# An antibody Fv against a bacterial antirepressor domain

A tyrosine sits on a strand of the target, with a histidine and a proline just after it and several lysines nearby. It belongs to an antirepressor C-terminal domain-containing protein from Enterobacterales, and our binder is an antibody Fv that reaches for it.

Target: MISKLQFNQLAEQVRLYETRLTELEQVITTMQRKHSIPEGMSPLTTLAAEMGLSTSKAELLARNCGVLVVRQGNQLIVNESRYREAATIVIKGSKRKIGSKYWYHPLIGKFIMTGRAPK

Starting Fv: VH: QVQLVQSGAEVKKPGSSVKVSCKASGYTFTDDPINWVRQAPGQGLEWMGWIWPGFDTTYYNPKFKGRVTITADKSTSTAYMELSSLRSEDTAVYYCARQDIDTTGLYWGQGTTVTVSS VL: DIVMTQSPDSLAVSLGERATINCRSSQSLLDDVGDNNLEWYQQKPGQPPKLLIYKASTRASGVPDRFSGSGSGTDFTLTISSLQAEDVAVYYCFHTAGPPYTFGGGTKVEIK

The two are predicted to dock like this:
């Protein structure tokens, strides 16, 4: 027998998982019916280049921040708004010694930022 | 000039704990990890773990998981390593080392001898 | 865990001759920014280890130019081009490619 509080907590988790499943179903349906990128998704390589990150570091960022990474043919796509939110947090939290070309964040390690940081 | 000064030698009984301090100077303490490495008499070097004070992040060698705790006090630029449930096999020299994160190279303290005997 | 294998375990070399120490890692130490995360340390009796080489081939400040490092990926070499009396020590390779970090078993270098 579970308490009313435990039931409510489980119900909320079920709602969260249902939301995630619905998002995944929409992505799969779009990909199955068309070769187009689903609305709200973007190629990871495009976002990586915009942020000045290598593709490998951008993928690591997405995975470690819980941003869904989906393969579409020869490319990876991600939810753009969730990726930008995660990337902003990680880049703002990254550190660089004075005069060094290397940046560091525990979630992605050592990296070189090739562009200007977004404002 | 980078300098790491460790606490003095310790003699401990089996089953007790030891806490070694490592005071850093000559660099920005939060920029670089502090690593802990030990060396048993006549043996090689064994990496125990590190703390990165700027991110409050630690990593432990699985061989020591559950027995070693690494901490840092940013206000005093001092790192600590505590090893619990001591055994005679833990008799060693314990080193702290500042890791220049750009080169990953280690710059070592003088070492702290810990002797575990009944 | 990345296993670091040094050879030989000990080495006797005449003064002024070349000493060569090999280190092999079980995984590549080359990272995605192009650095080999491999270091060489010298340890004399009763002293802490001293950094000689970082990024496989770059000498640390104050290290004589008779010490050189080479190699990439999984196979690395420390060379002492002309052994001096003060070079008698144990030498360790060490990787920082990702935790846990590990040392090689060490190579004791002696005067023949």
């Amino acid at each position: 027998m579970i308490s009313k509080l435990q039931f409510n907590q489980l119900a909320e988790q079920v709602r969260l998982y249902e939301t995630r499943l619905t998002e995944l179903e929409q992505v799969i349906t779009t990909m199955q019916r068309k070769h187009s990128i689903p609305e709200g998704m973007s190629p990871l390589t495009t976002l990586a280049a915009e942020m000045g990150l290598s593709t490998s570091k951008a993928e690591l960022l997405a995975r470690n921040c819980g941003v869904l990474v989906v393969r579409q043919g020869n490319q990876l796509i991600v939810n753009e708004s969730r990726y930008r939110e995660a990337a902003t947090i990680v880049i703002k939290g990254s550190k660089r010694k004075i005069g060094s070309k290397y940046w560091y964040h525990p979630l992605i390690g050592k990296f070189i930022m090739t562009g200007r940081a977004p404002k | 000039q980078v300098q790491l000064v460790q606490s003095g030698a310790e003699v401990k009984k089996p089953g007790s704990s030891v806490k070694v301090s490592c005071k850093a100077s000559g660099y920005t303490f939060t920029d670089d990890p502090i690593n802990w490495v030990r060396q048993a008499p006549g043996q090689g070097l064994e990496w125990m773990g590190w703390i990165w004070p700027g991110f409050d992040t630690t990593y432990y060698n699985p061989k020591f998981k559950g027995r070693v705790t690494i901490t840092a006090d940013k206000s005093t630029s001092t790192a600590y390593m505590e090893l619990s449930s001591l055994r005679s096999e833990d008799t060693a020299v314990y080193y702290c080392a500042r890791q220049d994160i750009d080169t990953t190279g280690l710059y070592w303290g003088q070492g702290t001898t810990v002797t575990v005997s009944s | 865990d990345i296993v670091m294998t040094q050879s030989p375990d000990s080495l006797a070399v005449s003064l002024g001759e070349r000493a060569t120490i090999n280190c092999r890692s079980s995984q590549s130490l080359l990272d995605d920014v192009g650095d080999n995360n491999l270091e060489w340390y010298q340890q004399k009796p009763g002293q802490p280890p001293k950094l000689l080489i970082y990024k496989a081939s770059t000498r640390a400040s104050g290290v004589p130019d008779r010490f050189s490092g080479s190699g990439s990926g999984t196979d690395f070499t420390l060379t002492i081009s002309s052994l001096q009396a003060e070079d008698v020590a144990v030498y360790y390779c060490f990787h920082t490619a990702g935790p846990p970090y590990t040392f090689g078993g060490g190579t004791k270098v002696e005067i023949k």

Structures and outcomes here all come from computation, with no affinity measured. HC and LC mark the binder's heavy and light chains, each numbered sequentially, and residues with no chain label are the target's. Each mutant is built on and compared with the current lead, initially the starting Fv.

## LC Asp35→Trp + Asn37→Gln

Can CDR-L1 take two larger side chains? LC Asp35 hydrogen-bonds to Tyr102 and forms a salt bridge with Lys110, which LC Asn37 only grazes.

The mutant is predicted to bind far worse, and the model cannot place it reliably. Losing the charge pair may contribute, though the two mutations cannot be separated.

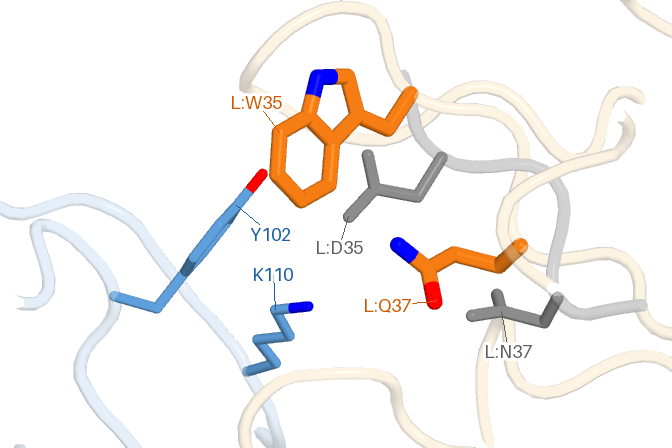
LC Asp35→Trp + Asn37→Gln near Tyr102 and Lys110, with old side chains gray, new ones orange and target residues blue. Only one of the repeated predictions is pictured each time, with dashes for its possible hydrogen bonds; the text goes by what most predictions agree on, which may be fewer bonds.

## HC Asp31→Thr + LC Asp35→Glu

What if one acid goes and another grows? HC Asp31, in CDR-H1, rests against Lys97, while LC Asp35 holds Tyr102 and Lys110.

This is a predicted loss, with no dependable pose. Glutamate keeps the charge, so its extra length or the missing HC acid could be responsible.

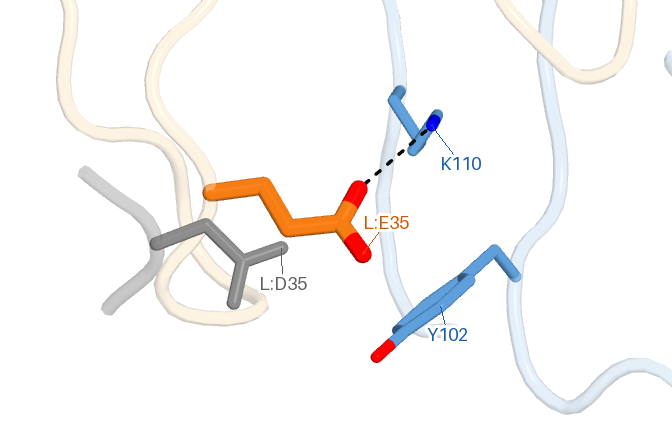
LC Asp35→Glu beside Tyr102 and Lys110.

## LC Val33→Ile + Gly98→Thr + Pro99→Leu

How does added bulk in CDR-L1 and CDR-L3 fare? LC Val33 leans on Ile112, and LC Gly98 and Pro99 make no consistent contact.

The trio is expected to enhance affinity and becomes the current lead. LC Ile33 now touches Tyr102, Lys110 and Phe111 as well as Ile112, although LC Asp35 loses its hydrogen bond to Tyr102. Broader nonpolar packing is a plausible cause, but the CDR-L3 mutations could matter even without steady contacts.

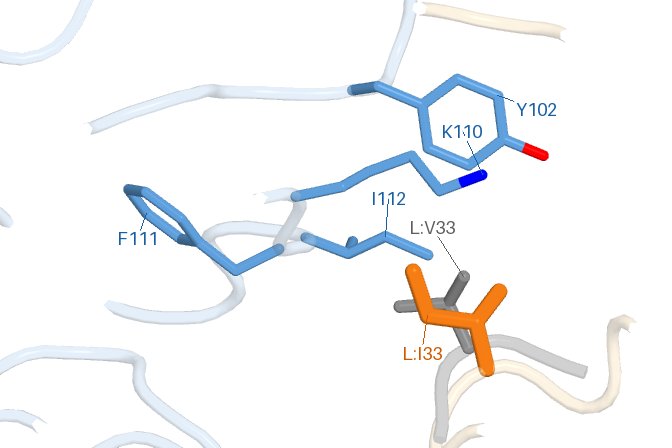
LC Val33→Ile among Tyr102, Lys110, Phe111 and Ile112.

## HC Phe55→Asn

Does CDR-H2 need this aromatic ring? HC Phe55 lies against Lys95, His105 and Pro106.

The mutant is predicted to bind better and takes over as the current lead. HC Asn55 only brushes Gly93 and His105, but the pose shifts. HC Asp31 leaves Lys97 for a salt bridge with Lys95, HC Trp50 meets Pro106, and HC Thr30 replaces HC Gly54 in a backbone hydrogen bond to Lys95. HC Asp32 loses its salt bridge with Lys97. The smaller residue probably lets the Fv settle differently.

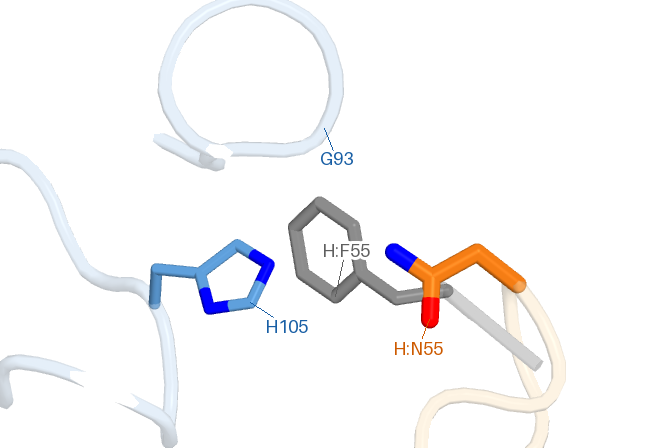
HC Phe55→Asn near Gly93 and His105, with the old binder laid onto the new pose.

## LC Leu99→Ile

Will an isomer do? In the shifted pose, LC Leu99 packs against Asn64 on a helix and Leu107 on a loop.

The swap is predicted to be severely damaging, leaving the binding mode uncertain. Isoleucine is similarly hydrophobic but branches closer to the backbone, which suggests that shape matters here.

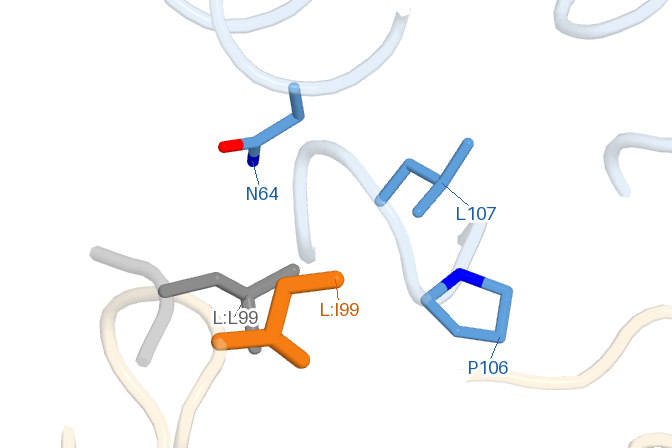
LC Leu99→Ile with Asn64, Pro106 and Leu107.

## LC Tyr101→Val

Can a marginal contact be trimmed? LC Tyr101, in CDR-L3, just reaches Pro106.

A large predicted loss follows, and no trustworthy pose emerges. So light a contact does not explain it, and the ring may instead support the binder's own loops.

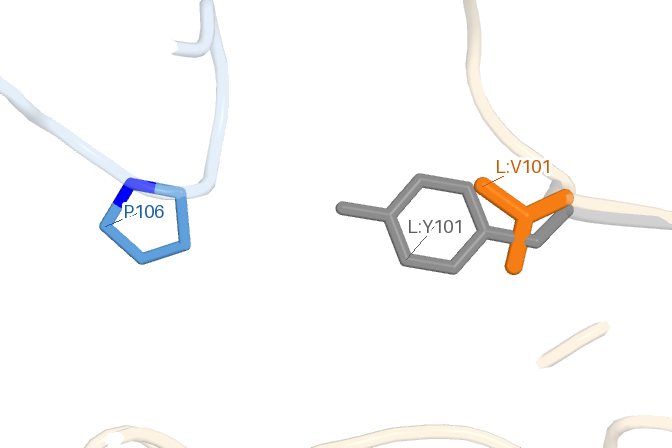
LC Tyr101→Val near Pro106, with the mutant laid onto the earlier pose.

## LC Asp32→Tyr

Would a ring suit this CDR-L1 position? LC Asp32 hydrogen-bonds to Ser54 and nestles against it and Lys57.

Tyrosine is expected to reduce affinity sharply, and the complex cannot be modelled with confidence. A small acid likely fits between a hydroxyl and a lysine better than a bulky neutral ring.

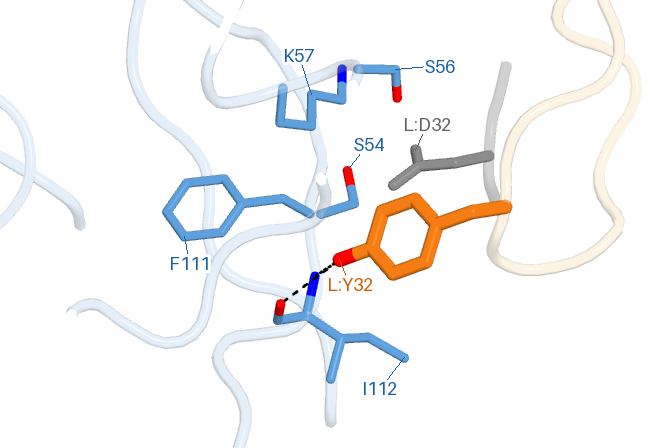
LC Asp32→Tyr beside Ser54, Ser56 and Lys57.

## HC Thr57→Ile + Tyr59→Asp + LC Asp32→Pro

What happens when CDR-H2 and CDR-L1 change together? HC Thr57 contacts Leu107, HC Tyr59 skims Asn64 and Leu107, and LC Asp32 engages Ser54 and Lys57.

Predicted binding is much worse, with the pose unresolved. Proline cannot supply the aspartate's side-chain hydrogen bond, but either HC mutation may share the blame.

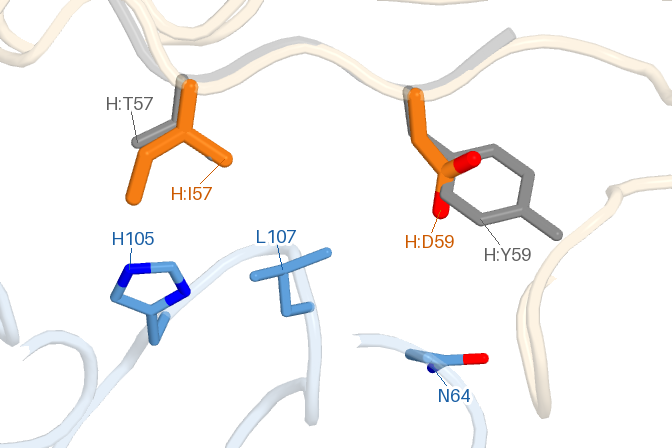
HC Thr57→Ile + Tyr59→Asp around Asn64, His105 and Leu107, with the mutant laid onto the earlier pose.

## HC Thr57→Tyr + LC Leu99→Gln

Can Leu107 accept different neighbors? HC Thr57 and LC Leu99 both press on it, and the latter also touches Asn64.

The pair is predicted to be highly damaging and yields no convincing placement. Tyrosine might crowd the site, or glutamine might be too polar to stand in for leucine.

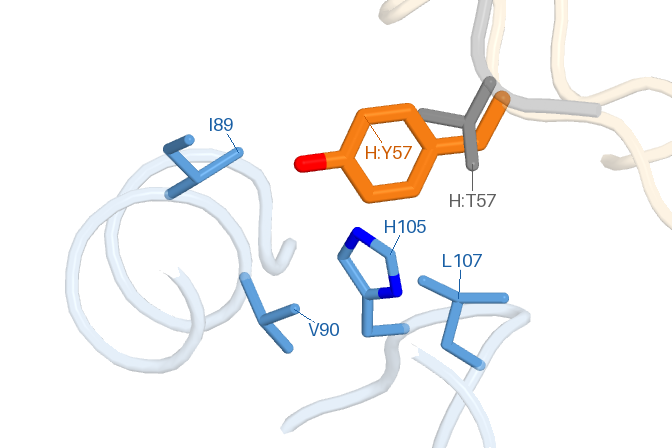
HC Thr57→Tyr near Ile89, Val90, His105 and Leu107.

## HC Tyr59→Arg + LC Asp32→Pro

Does the proline behave differently alongside an arginine? HC Tyr59 has only glancing contact with Asn64 and Leu107, while LC Asp32 bonds to Ser54 beside Lys57.

Again the predicted loss is steep and the pose unclear. Proline is common to both mutants, making it a suspect, although HC Tyr59 also changes in both.

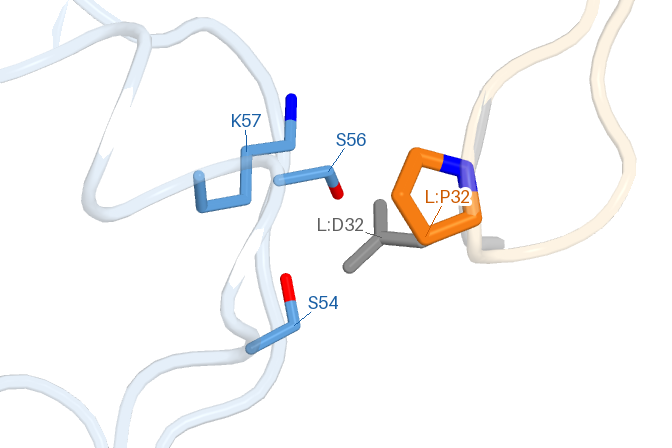
LC Asp32→Pro by Ser54, Ser56 and Lys57, with the mutant laid onto the earlier pose.

## HC Trp52→Asn + LC Asp32→Asn + Asp35→Lys

What about dropping a ring and two acids? HC Trp52, in CDR-H2, spans Lys95, Tyr104, His105 and Pro106. LC Asp32 sits at Ser54 and Lys57, and LC Asp35 now hardly reaches Lys110.

This mutant is predicted to bind far worse, with no settled orientation. It gives up a broad packing surface and turns more positive against a lysine-rich site, and either could hurt.

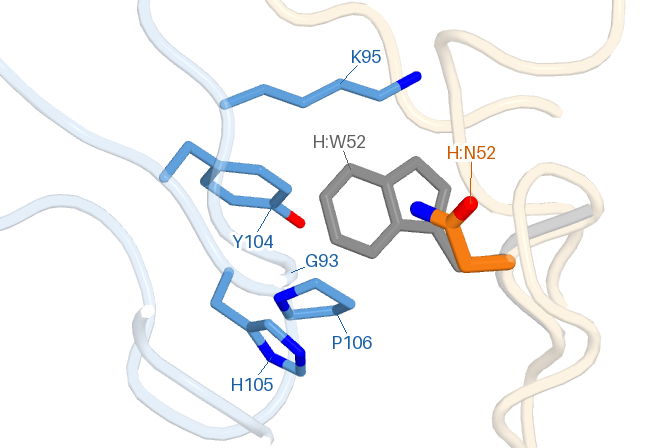
HC Trp52→Asn near Lys95, Tyr104, His105 and Pro106, with the mutant laid onto the earlier pose.

## LC Asp32→His

Could a smaller, polar ring serve? LC Asp32 still supplies the hydrogen bond to Ser54 and the contact with Lys57.

Histidine is expected to reduce affinity greatly, and its pose is unreliable. It can form hydrogen bonds, so aspartate's charge or compactness is probably what counts.

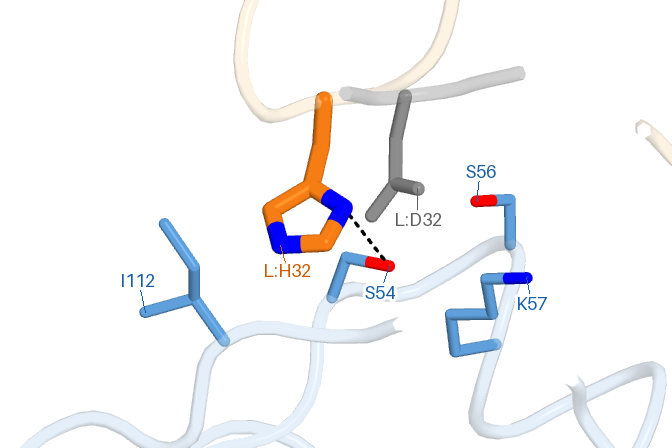
LC Asp32→His next to Ser54, Ser56 and Lys57.

## HC Thr104→Leu + LC Asn37→Leu

What do two leucines bring? Neither HC Thr104 in CDR-H3 nor LC Asn37 in CDR-L1 touches the target consistently.

Together they are predicted to be advantageous, and both enter the current lead. HC Leu104 packs against the target's Tyr104, while LC Leu37 makes no steady contact. Extra hydrophobic cover for that ring may explain the gain, though neither mutation is tested alone.

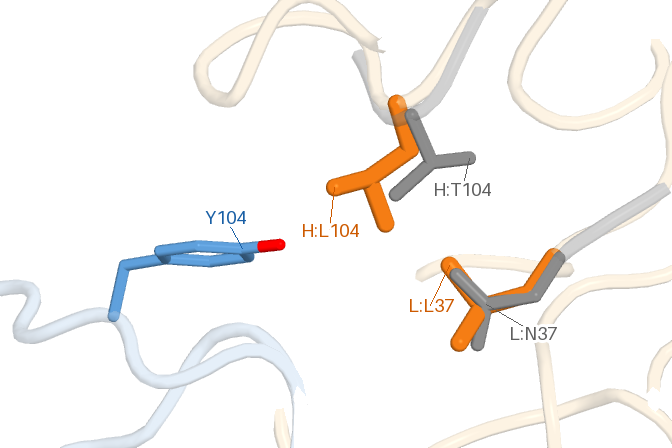
HC Thr104→Leu + LC Asn37→Leu with the target's Tyr104.

## LC Asp32→Arg + Ile33→Ser

Can CDR-L1 turn more basic and more polar? LC Asp32 faces Ser54 and Lys57, and LC Ile33 lies across Tyr102, Lys110 and Phe111.

The result is a heavy predicted loss without a credible pose. Arginine may repel Lys57, and serine offers little surface for packing.

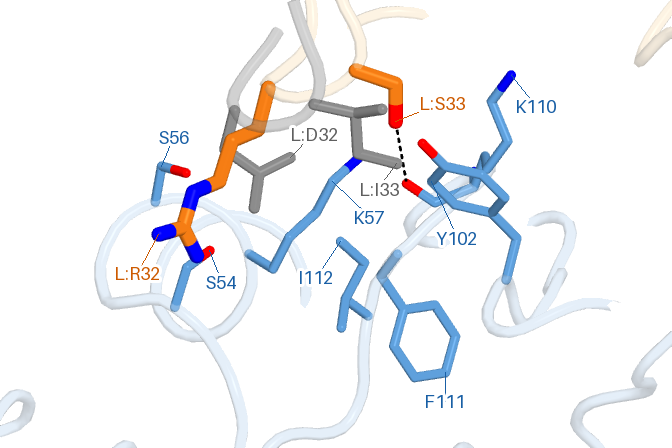
LC Asp32→Arg + Ile33→Ser near Ser54, Lys57, Tyr102, Lys110 and Phe111.

## HC Gly54→Tyr + LC Thr98→Tyr

Is there room for two tyrosines? HC Gly54, in CDR-H2, has no lasting contact, while LC Thr98 now rests on Leu60.

The mutant is predicted to bind better and becomes the current lead. HC Tyr54 lies against Lys95, and LC Tyr98 keeps the Leu60 contact. HC Asn55 gains a hydrogen bond to the Gly93 backbone and HC Thr57 reaches His105, while backbone hydrogen bonds from HC Thr30 to Lys95 and HC Asp102 to Lys110 disappear. Rings suit both a leucine and a lysine's hydrocarbon stem, so either could contribute.

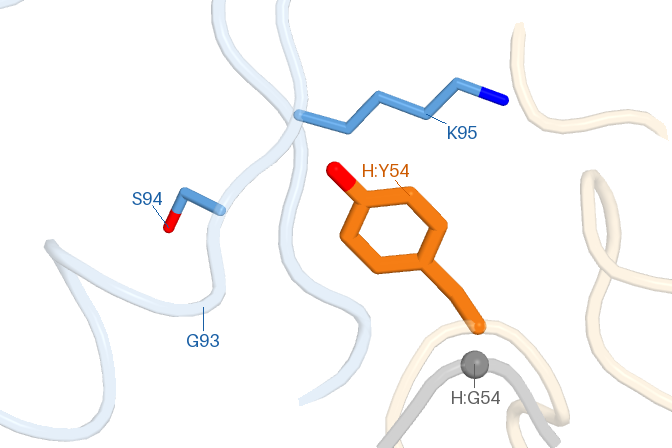
HC Gly54→Tyr beside Gly93, Ser94 and Lys95.

## The resulting Fv

This last mutant is the best overall, predicted to bind far better than the start and with a confidently modelled interface. It carries HC Tyr54, Asn55 and Leu104, plus LC Ile33, Leu37, Tyr98 and Leu99.

Final Fv: VH: QVQLVQSGAEVKKPGSSVKVSCKASGYTFTDDPINWVRQAPGQGLEWMGWIWPYNDTTYYNPKFKGRVTITADKSTSTAYMELSSLRSEDTAVYYCARQDIDTLGLYWGQGTTVTVSS VL: DIVMTQSPDSLAVSLGERATINCRSSQSLLDDIGDNLLEWYQQKPGQPPKLLIYKASTRASGVPDRFSGSGSGTDFTLTISSLQAEDVAVYYCFHTAYLPYTFGGGTKVEIK

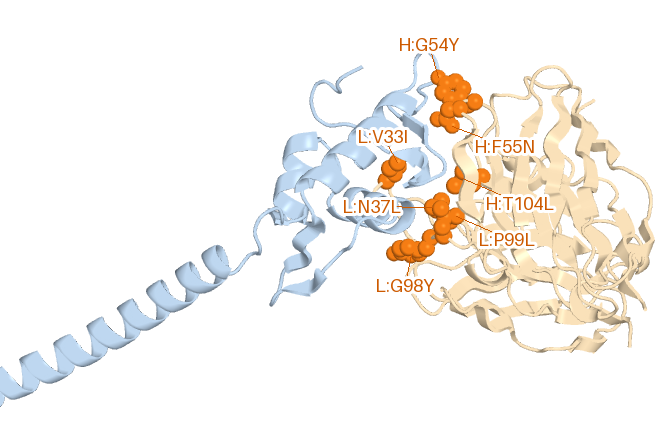
The final complex, with the target pale blue, the binder pale orange and side chains that differ from the start as orange spheres.

## What this target wants

The predictions favor aromatic and aliphatic cover over the stretch from Tyr104 to Leu107, supplied by HC Pro33, Trp50, Trp52, Thr57 and Ile101. LC Leu99 bridges Leu107 and Asn64, LC Tyr98 covers Leu60, and LC Ile33 packs against Tyr102, Lys110 and Phe111.

They also favor acids at the lysines: HC Asp31 at Lys95, HC Asp102 at Lys97, and LC Asp32 between Ser54 and Lys57. At HC 55, a small polar asparagine is preferred to phenylalanine.

The computed results argue against replacing LC Asp32, since every mutant that does so is predicted to bind far worse. They also discourage isoleucine at LC 99, valine at LC 101 and, less certainly, added positive charge facing this basic surface.